# Variants of a minibinder against Selenomonas 5-formyltetrahydrofolate cyclo-ligase

Target sequence: MDGVNKELQAEKKALRSKILAARRELKEAYRQKASQRMIDVFCALPDFKAPKTVLCYASMADEVQLKPLVERFLAAGVTVAMPHVIGKGQMEAVTLASLDNLVEGEYGILTPDLAKGKVVPPEQLDLIIVPGVAFDTRGERLGMGAGFYDAYIAQAVNAKRVALAYSCQLVADVPMEEHDVLVHKIITEQGIYNCLL

Starting binder: MEISPELKQKVQELKQRIRQYGKENGLKVDVSKYSDENYVLVVDQLEYAKRRGRNPNRRFQQIMLLFLPPEQKLSFYKQIQLQ

All structures and binding outcomes described here were computed, not measured in experiments.

## Lys73 to Ser

Changing Lys73 to Ser, in the binder's fourth helix, was predicted to weaken binding, so the starting design remained the baseline. The lysine had rested against target Val157, which serine may be too short to reach. The variant could not be placed reliably on the target, leaving that explanation unconfirmed.

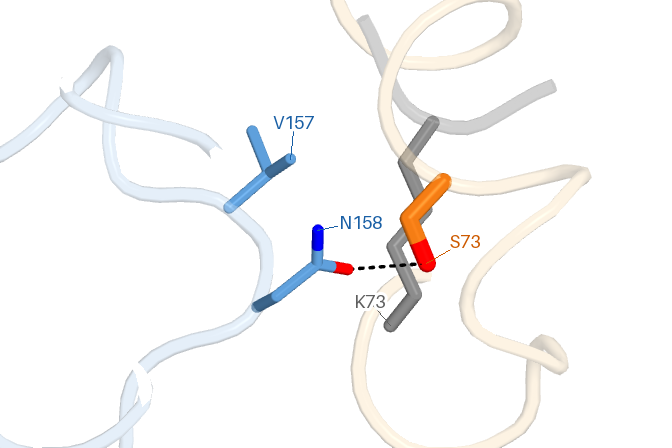
Lys73 to Ser near target Val157 and Asn158, with the old side chain gray, the new one orange and target residues blue. In every panel, a dashed line is a polar contact in that particular model; some don't hold up in repeat predictions, and the text doesn't count them.

## Asp44 to Gln

With Asp44 to Gln in helix 2, predicted binding was essentially unchanged, and the edit was set aside. The aspartate had formed a salt bridge with target Arg138, whereas glutamine found no lasting partner. That charge pair apparently contributed little here.

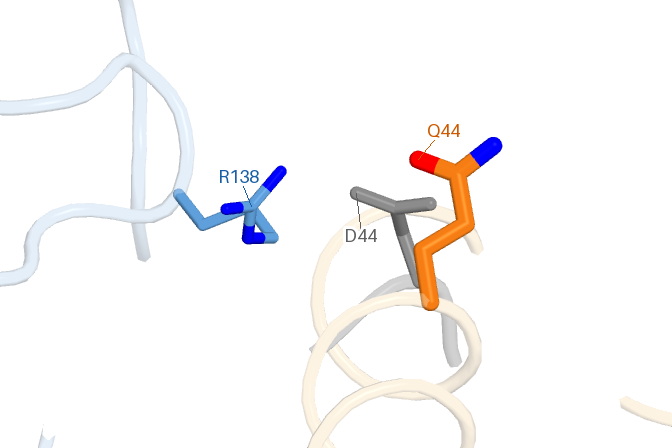
Asp44 to Gln beside target Arg138.

## Gln62 to Lys

Gln62 to Lys, in helix 3, lowered predicted affinity and was dropped. Glutamine had hydrogen bonded to the backbone of target Glu178. The variant gave no dependable binding geometry, but lysine's longer, charged side chain may be a poor substitute for the amide in that bond.

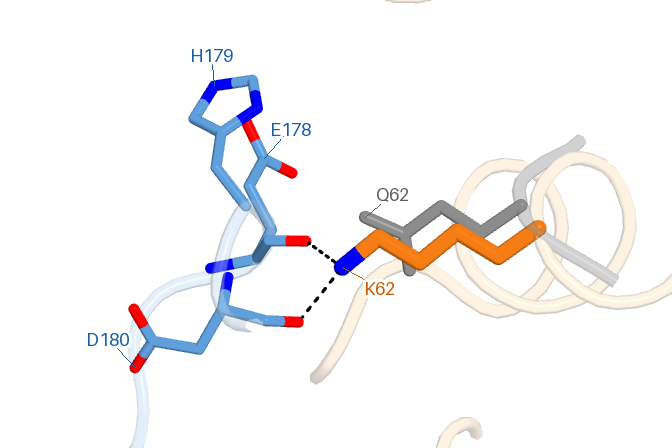
Gln62 to Lys near target Glu178, His179 and Asp180.

## Tyr48 to Arg

Tyr48 to Arg, in helix 2, left predicted affinity about level, so tyrosine stayed. Its ring had lain against target Arg138. The new arginine hydrogen bonded to the target's Val174 backbone and touched Met176, but also brought a positive charge close to Arg138. The gains and the repulsion may have cancelled.

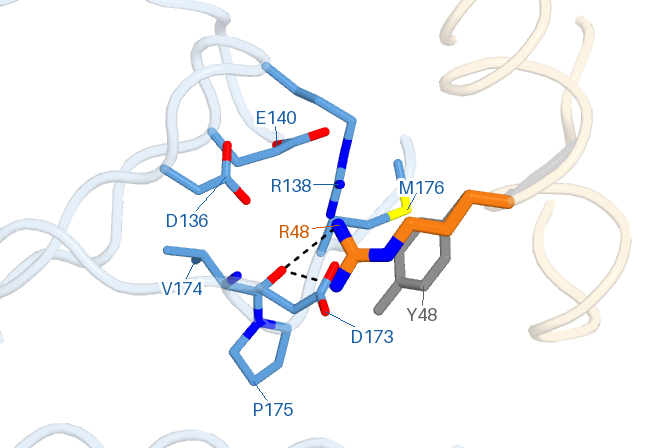
Tyr48 to Arg near target Arg138, Val174 and Met176, with the old binder overlaid on the new pose.

## Arg59 to Leu

Changing Arg59 to Leu in helix 3 made little difference to predicted binding, and the baseline stood. Arginine had paired with target Glu140 and leaned on Leu182, while leucine only grazed Leu182. Binder Gln62 also lost its hydrogen bond. Neighbors may have compensated, since binder Arg54 took over the salt bridge to Glu140 and binder Arg58 bonded to target His179.

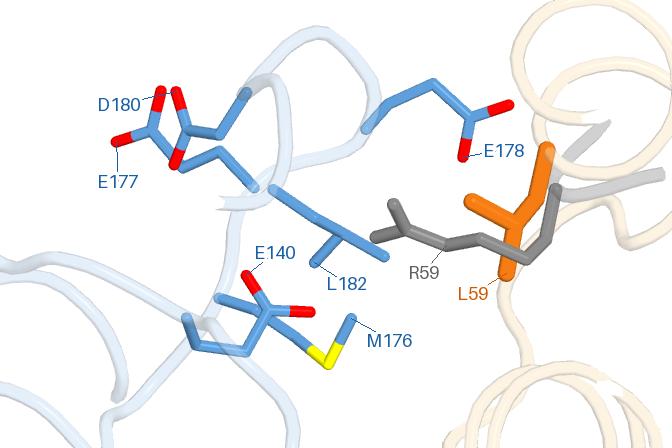
Arg59 to Leu near target Glu140 and Leu182.

## Gln45 to Glu

After Gln45 to Glu in helix 2, predicted affinity fell sharply, and the edit was discarded. Glutamine had contacted target Arg138 and Leu182 and hydrogen bonded to the Arg138 backbone. No trustworthy complex emerged for the variant. Glutamate cannot donate a hydrogen bond as the amide can, and burying its charge beside leucine was probably costly.

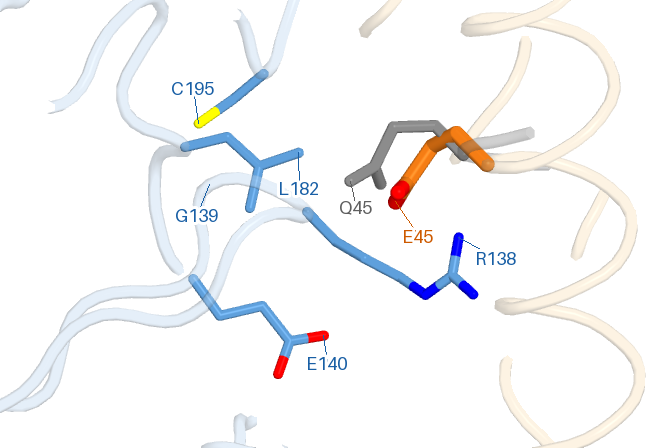
Gln45 to Glu near target Arg138, Glu140 and Leu182.

## Gln45 to Ile, Arg54 to Tyr and Pro70 to Ser

The variant combining Gln45 to Ile, Arg54 to Tyr and Pro70 to Ser was predicted to bind more tightly and became the baseline. Ile45 gave up glutamine's hydrogen bond and settled against target Leu182 and Leu196. In the loop after helix 2, Tyr54 kept the contact with target Met176 and added Glu178. Position 70, in helix 4, only brushed target Asn158 before and after.

Elsewhere, binder Arg52 reached target Pro175, while binder Gln62 lost its hydrogen bond. Placing isoleucine against two leucines is a plausible source of the gain, but none of these edits was made alone.

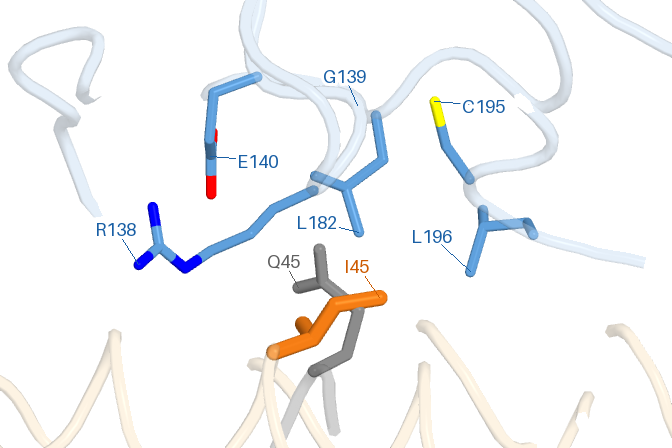
Gln45 to Ile near target Arg138, Leu182 and Leu196.

## Leu66 to Glu

Leu66 to Glu, in helix 3, raised predicted affinity and was carried forward. Leucine had touched only target Leu197. Glutamate kept that contact, reached the target's Leu196, formed a salt bridge with Arg161 and hydrogen bonded to His184. It seems to suit this mixed patch because its carbon stem can lie against the leucines while its carboxylate meets polar partners.

Other contacts shifted too: binder Gln62 regained its bond to the target's Glu178 backbone, and binder Asp44 lost its salt bridge.

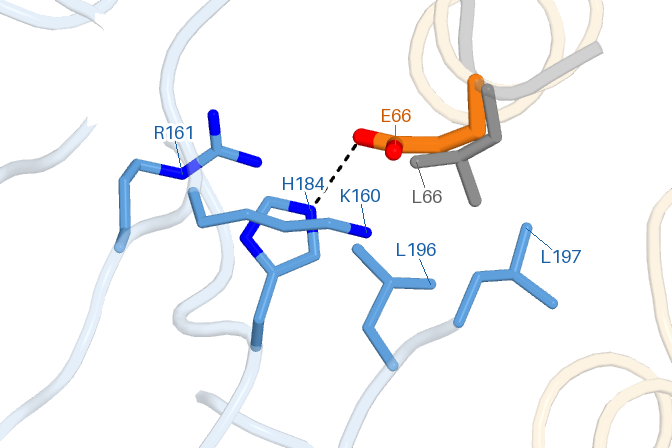
Leu66 to Glu among target Arg161, His184, Leu196 and Leu197.

## Arg59 to Met

With Arg59 to Met, predicted binding was greatly reduced, so arginine stayed. In this baseline it had hydrogen bonded to the backbone of target Asp180 and contacted Leu182. Methionine lost both interactions and lay against target Met176 and Glu178 instead.

Leucine had been tolerated here earlier, so the surroundings may matter. Binder Arg54, which stepped in on that occasion, was now tyrosine and could offer no replacement charge.

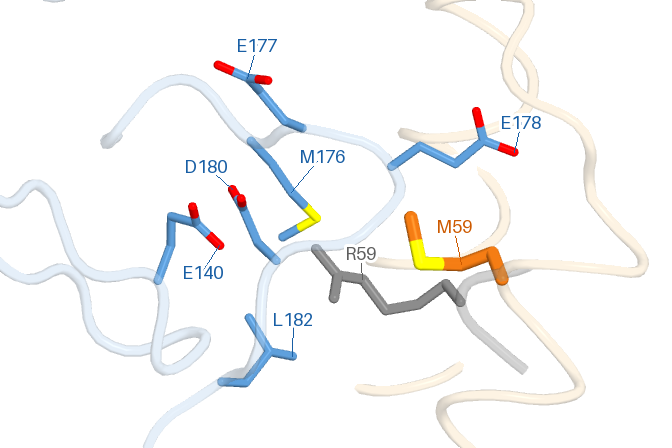
Arg59 to Met near target Met176, Glu178, Asp180 and Leu182.

## Asn38 to Tyr

Asn38 to Tyr, in helix 2, was predicted to weaken binding severely and was not kept. Asparagine had made only glancing contact with target Leu197, and the variant's position on the target was uncertain. The large ring may not have fitted, though the contacts alone do not explain the loss.

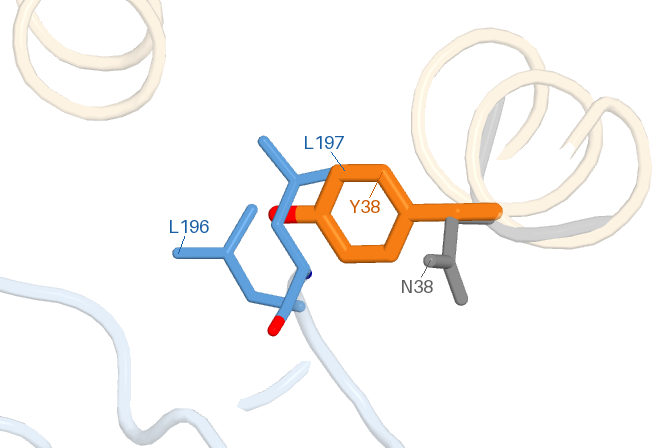
Asn38 to Tyr near target Leu196 and Leu197, with the variant overlaid on the earlier design's pose.

## Tyr34 to Phe, Arg52 to Ile and Leu74 to Phe

Together, Tyr34 to Phe, Arg52 to Ile and Leu74 to Phe gave much lower predicted affinity, and all were dropped. Loop residue 34 stayed against target Leu197. In helix 2, position 52 exchanged a salt bridge with target Glu11 for nonpolar contact with Met176. In helix 4, position 74 shifted from target Glu123 to Val157, which binder Leu65 no longer touched.

Binder Tyr48 also lost its packing against target Glu140 and Asp173. The missing salt bridge or these rearrangements could be responsible, and no single edit can be blamed.

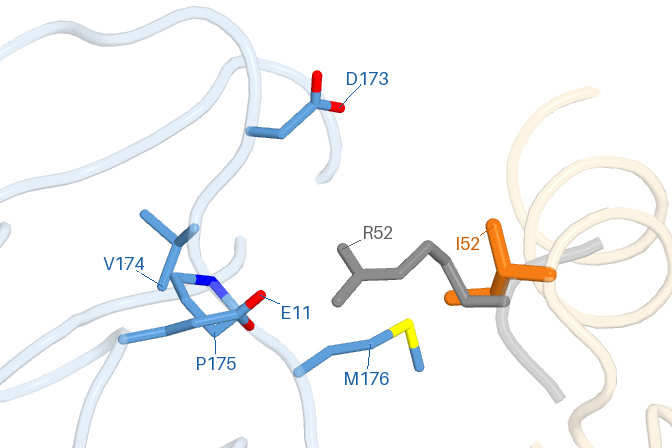
Arg52 to Ile near target Glu11 and Met176.

## Tyr54 to Arg

Tyr54 to Arg, which restored the original loop residue, improved predicted binding and entered the baseline. Both residues contacted target Met176 and hydrogen bonded to its backbone. Arginine also touched target Glu178, whose negative charge may favor it, and binder Tyr48 moved its hydrogen bond from target Asp173 to the Val174 backbone. This suggests that tyrosine had not driven the earlier three-edit gain.

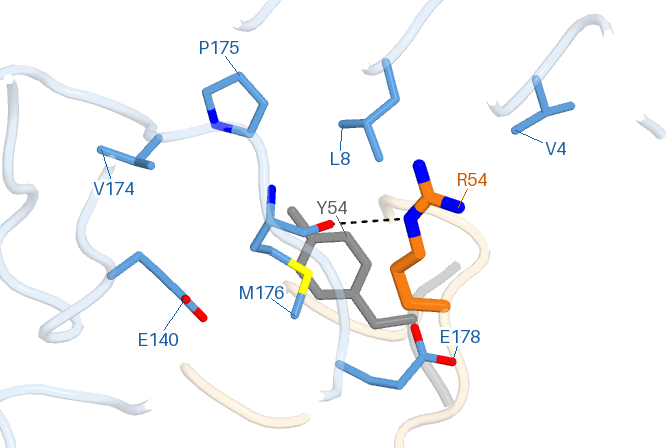
Tyr54 to Arg near target Met176 and Glu178.

## Arg52 to Lys

For Arg52 to Lys, predicted affinity hardly moved, and arginine was retained. It had formed a salt bridge with target Glu11 and lain across Pro175 and Met176, whereas lysine merely skimmed Met176. Either those contacts mattered little, or a regained hydrogen bond between binder Tyr48 and target Asp173 offset their loss.

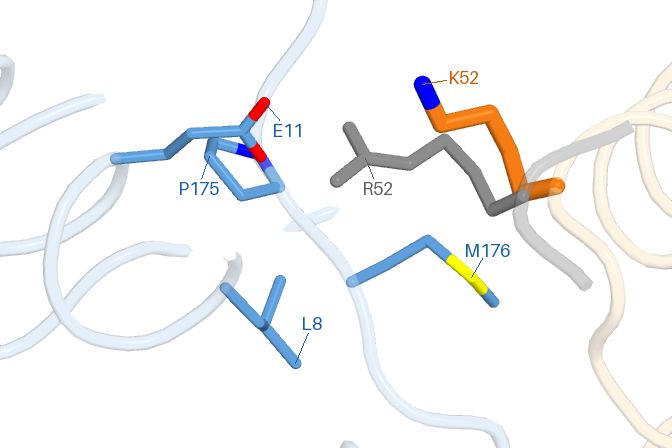
Arg52 to Lys near target Glu11, Pro175 and Met176.

## Arg54 to Ala

Arg54 to Ala was predicted to strengthen binding and gave a new baseline. Alanine lost the hydrogen bond to target Met176 but still touched both Met176 and Glu178. Next to it, the backbone of binder Asn55 gained a hydrogen bond to target Glu178. A small side chain may let the loop sit better against the target, which would fit alanine outranking both arginine and tyrosine.

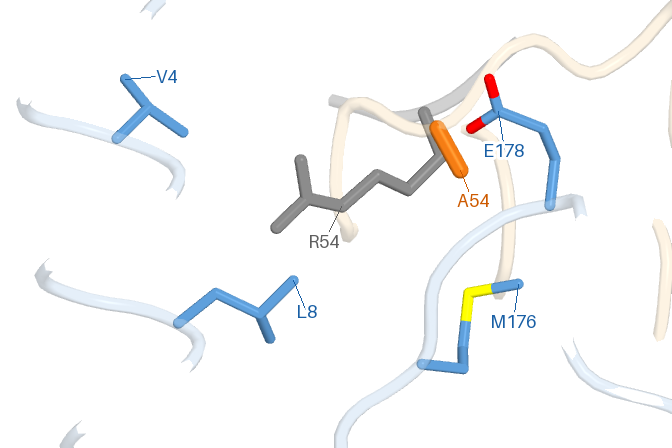
Arg54 to Ala near target Met176 and Glu178.

## Asn55 to Lys

The Asn55 to Lys variant, in the same loop, was predicted to bind more weakly and was set aside. Both residues touched target Glu178 and bonded to it through their backbone, and binder Gln62 even gained a bond to the target's Asp180 backbone. The contacts do not account for the decline.

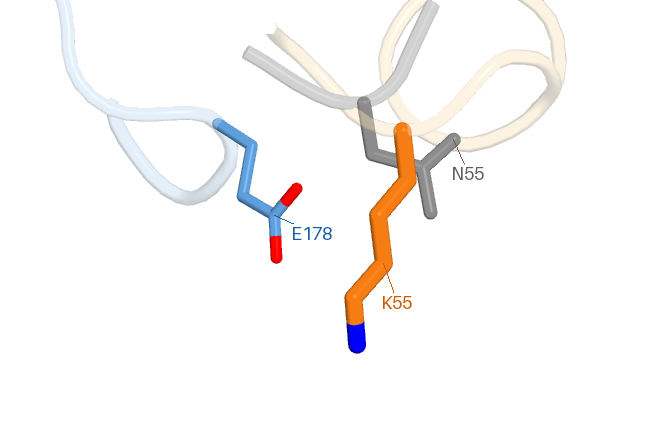
Asn55 to Lys beside target Glu178.

## Arg59 to Lys, Ile63 to Lys and Lys73 to Leu

With Arg59 to Lys, Ile63 to Lys and Lys73 to Leu, predicted affinity fell steeply, and the baseline held. Arg59 had paired with target Glu140 and bonded to the backbones of Glu178 and Asp180. Ile63, in helix 3, had sat at the edge of target Leu182 and Leu196, and Lys73 against target Val157.

The variant had no reliably modelled arrangement. Lysine may have failed to reproduce arginine's network at 59 or been unwelcome near the leucines at 63, but the three effects cannot be separated.

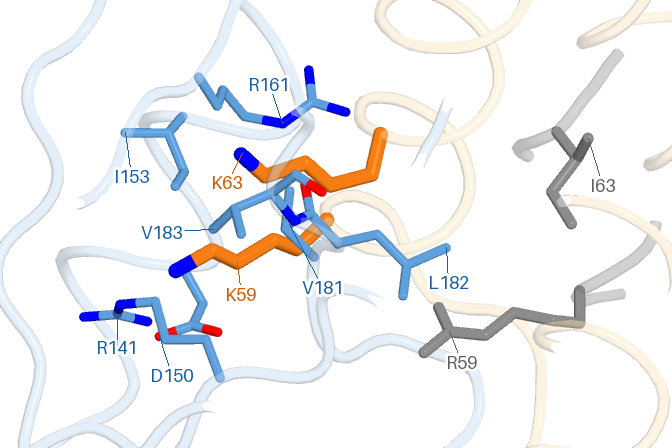
Arg59 to Lys and Ile63 to Lys with target Arg161 and Leu182, the variant overlaid on the earlier design's pose.

## Asp44 to Thr, Tyr48 to His and Ala49 to Val

Asp44 to Thr, Tyr48 to His and Ala49 to Val, all in helix 2, together reduced predicted binding and were not adopted. Thr44 touched target Arg138 without the salt bridge. His48 hydrogen bonded to target Arg138 and Asp173 but lost tyrosine's contacts with Glu140, Met176 and the Val174 backbone. Val49, like alanine, met target Met176.

Binder Gln62 also switched its bond from the backbone of target Glu178 to that of His179. Less coverage by the smaller ring is one possible cause, though that edit was not isolated.

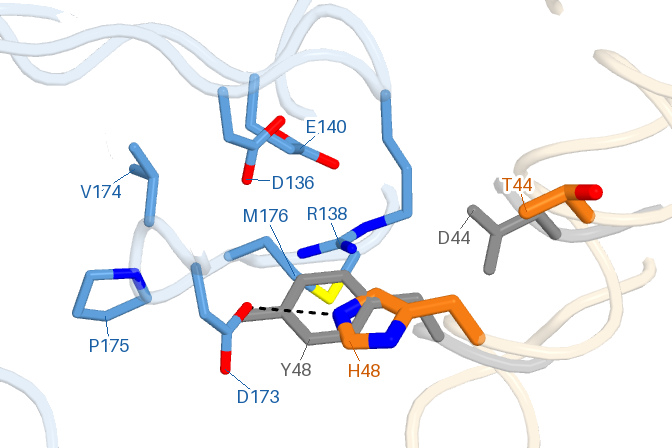
Tyr48 to His and Asp44 to Thr near target Arg138, Asp173 and Met176.

## The resulting design and what the target favors

The best design overall: MEISPELKQKVQELKQRIRQYGKENGLKVDVSKYSDENYVLVVDILEYAKRRGANPNRRFQQIMLEFLPSEQKLSFYKQIQLQ

It carried Gln45 to Ile, Arg54 to Ala, Leu66 to Glu and Pro70 to Ser. Its interface was confidently modelled, and its predicted affinity was far higher than the starting binder's.

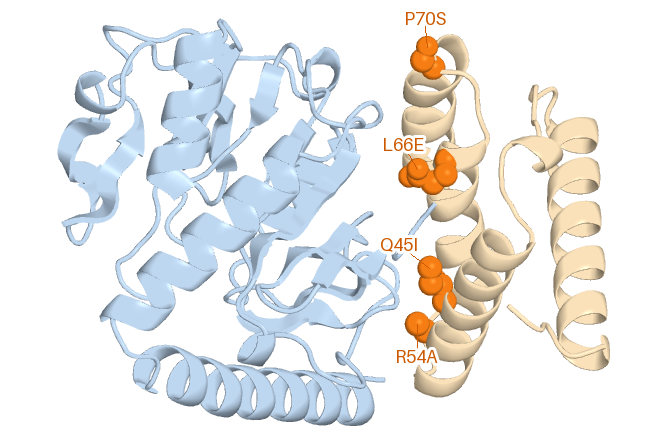
The final complex, with the target pale blue, the binder pale orange and side chains that differ from the start as orange spheres.

The predictions most clearly favored glutamate at binder position 66, facing target Arg161 and His184, and a small residue at 54, against target Met176 and Glu178. Nonpolar Ile45 appeared to suit target Leu182 and Leu196, although its benefit was never separated from the accompanying edits.

They also favored keeping binder Arg59 and Gln62 to hydrogen bond with the backbone of the target's acidic loop, Asn55 beside that loop, and the long Lys73 side chain against target Val157. Binder Tyr48 covered a broad patch, though arginine was tolerated there, as were glutamine at 44 and lysine at 52.

The predictions argued against a negative charge at binder position 45, a bulky ring at 38, methionine at 59, serine at 73, and lysine at 55 or 62. Along the target's acidic loop, well-placed hydrogen bonds and a close fit seemed to count for more than added positive charge.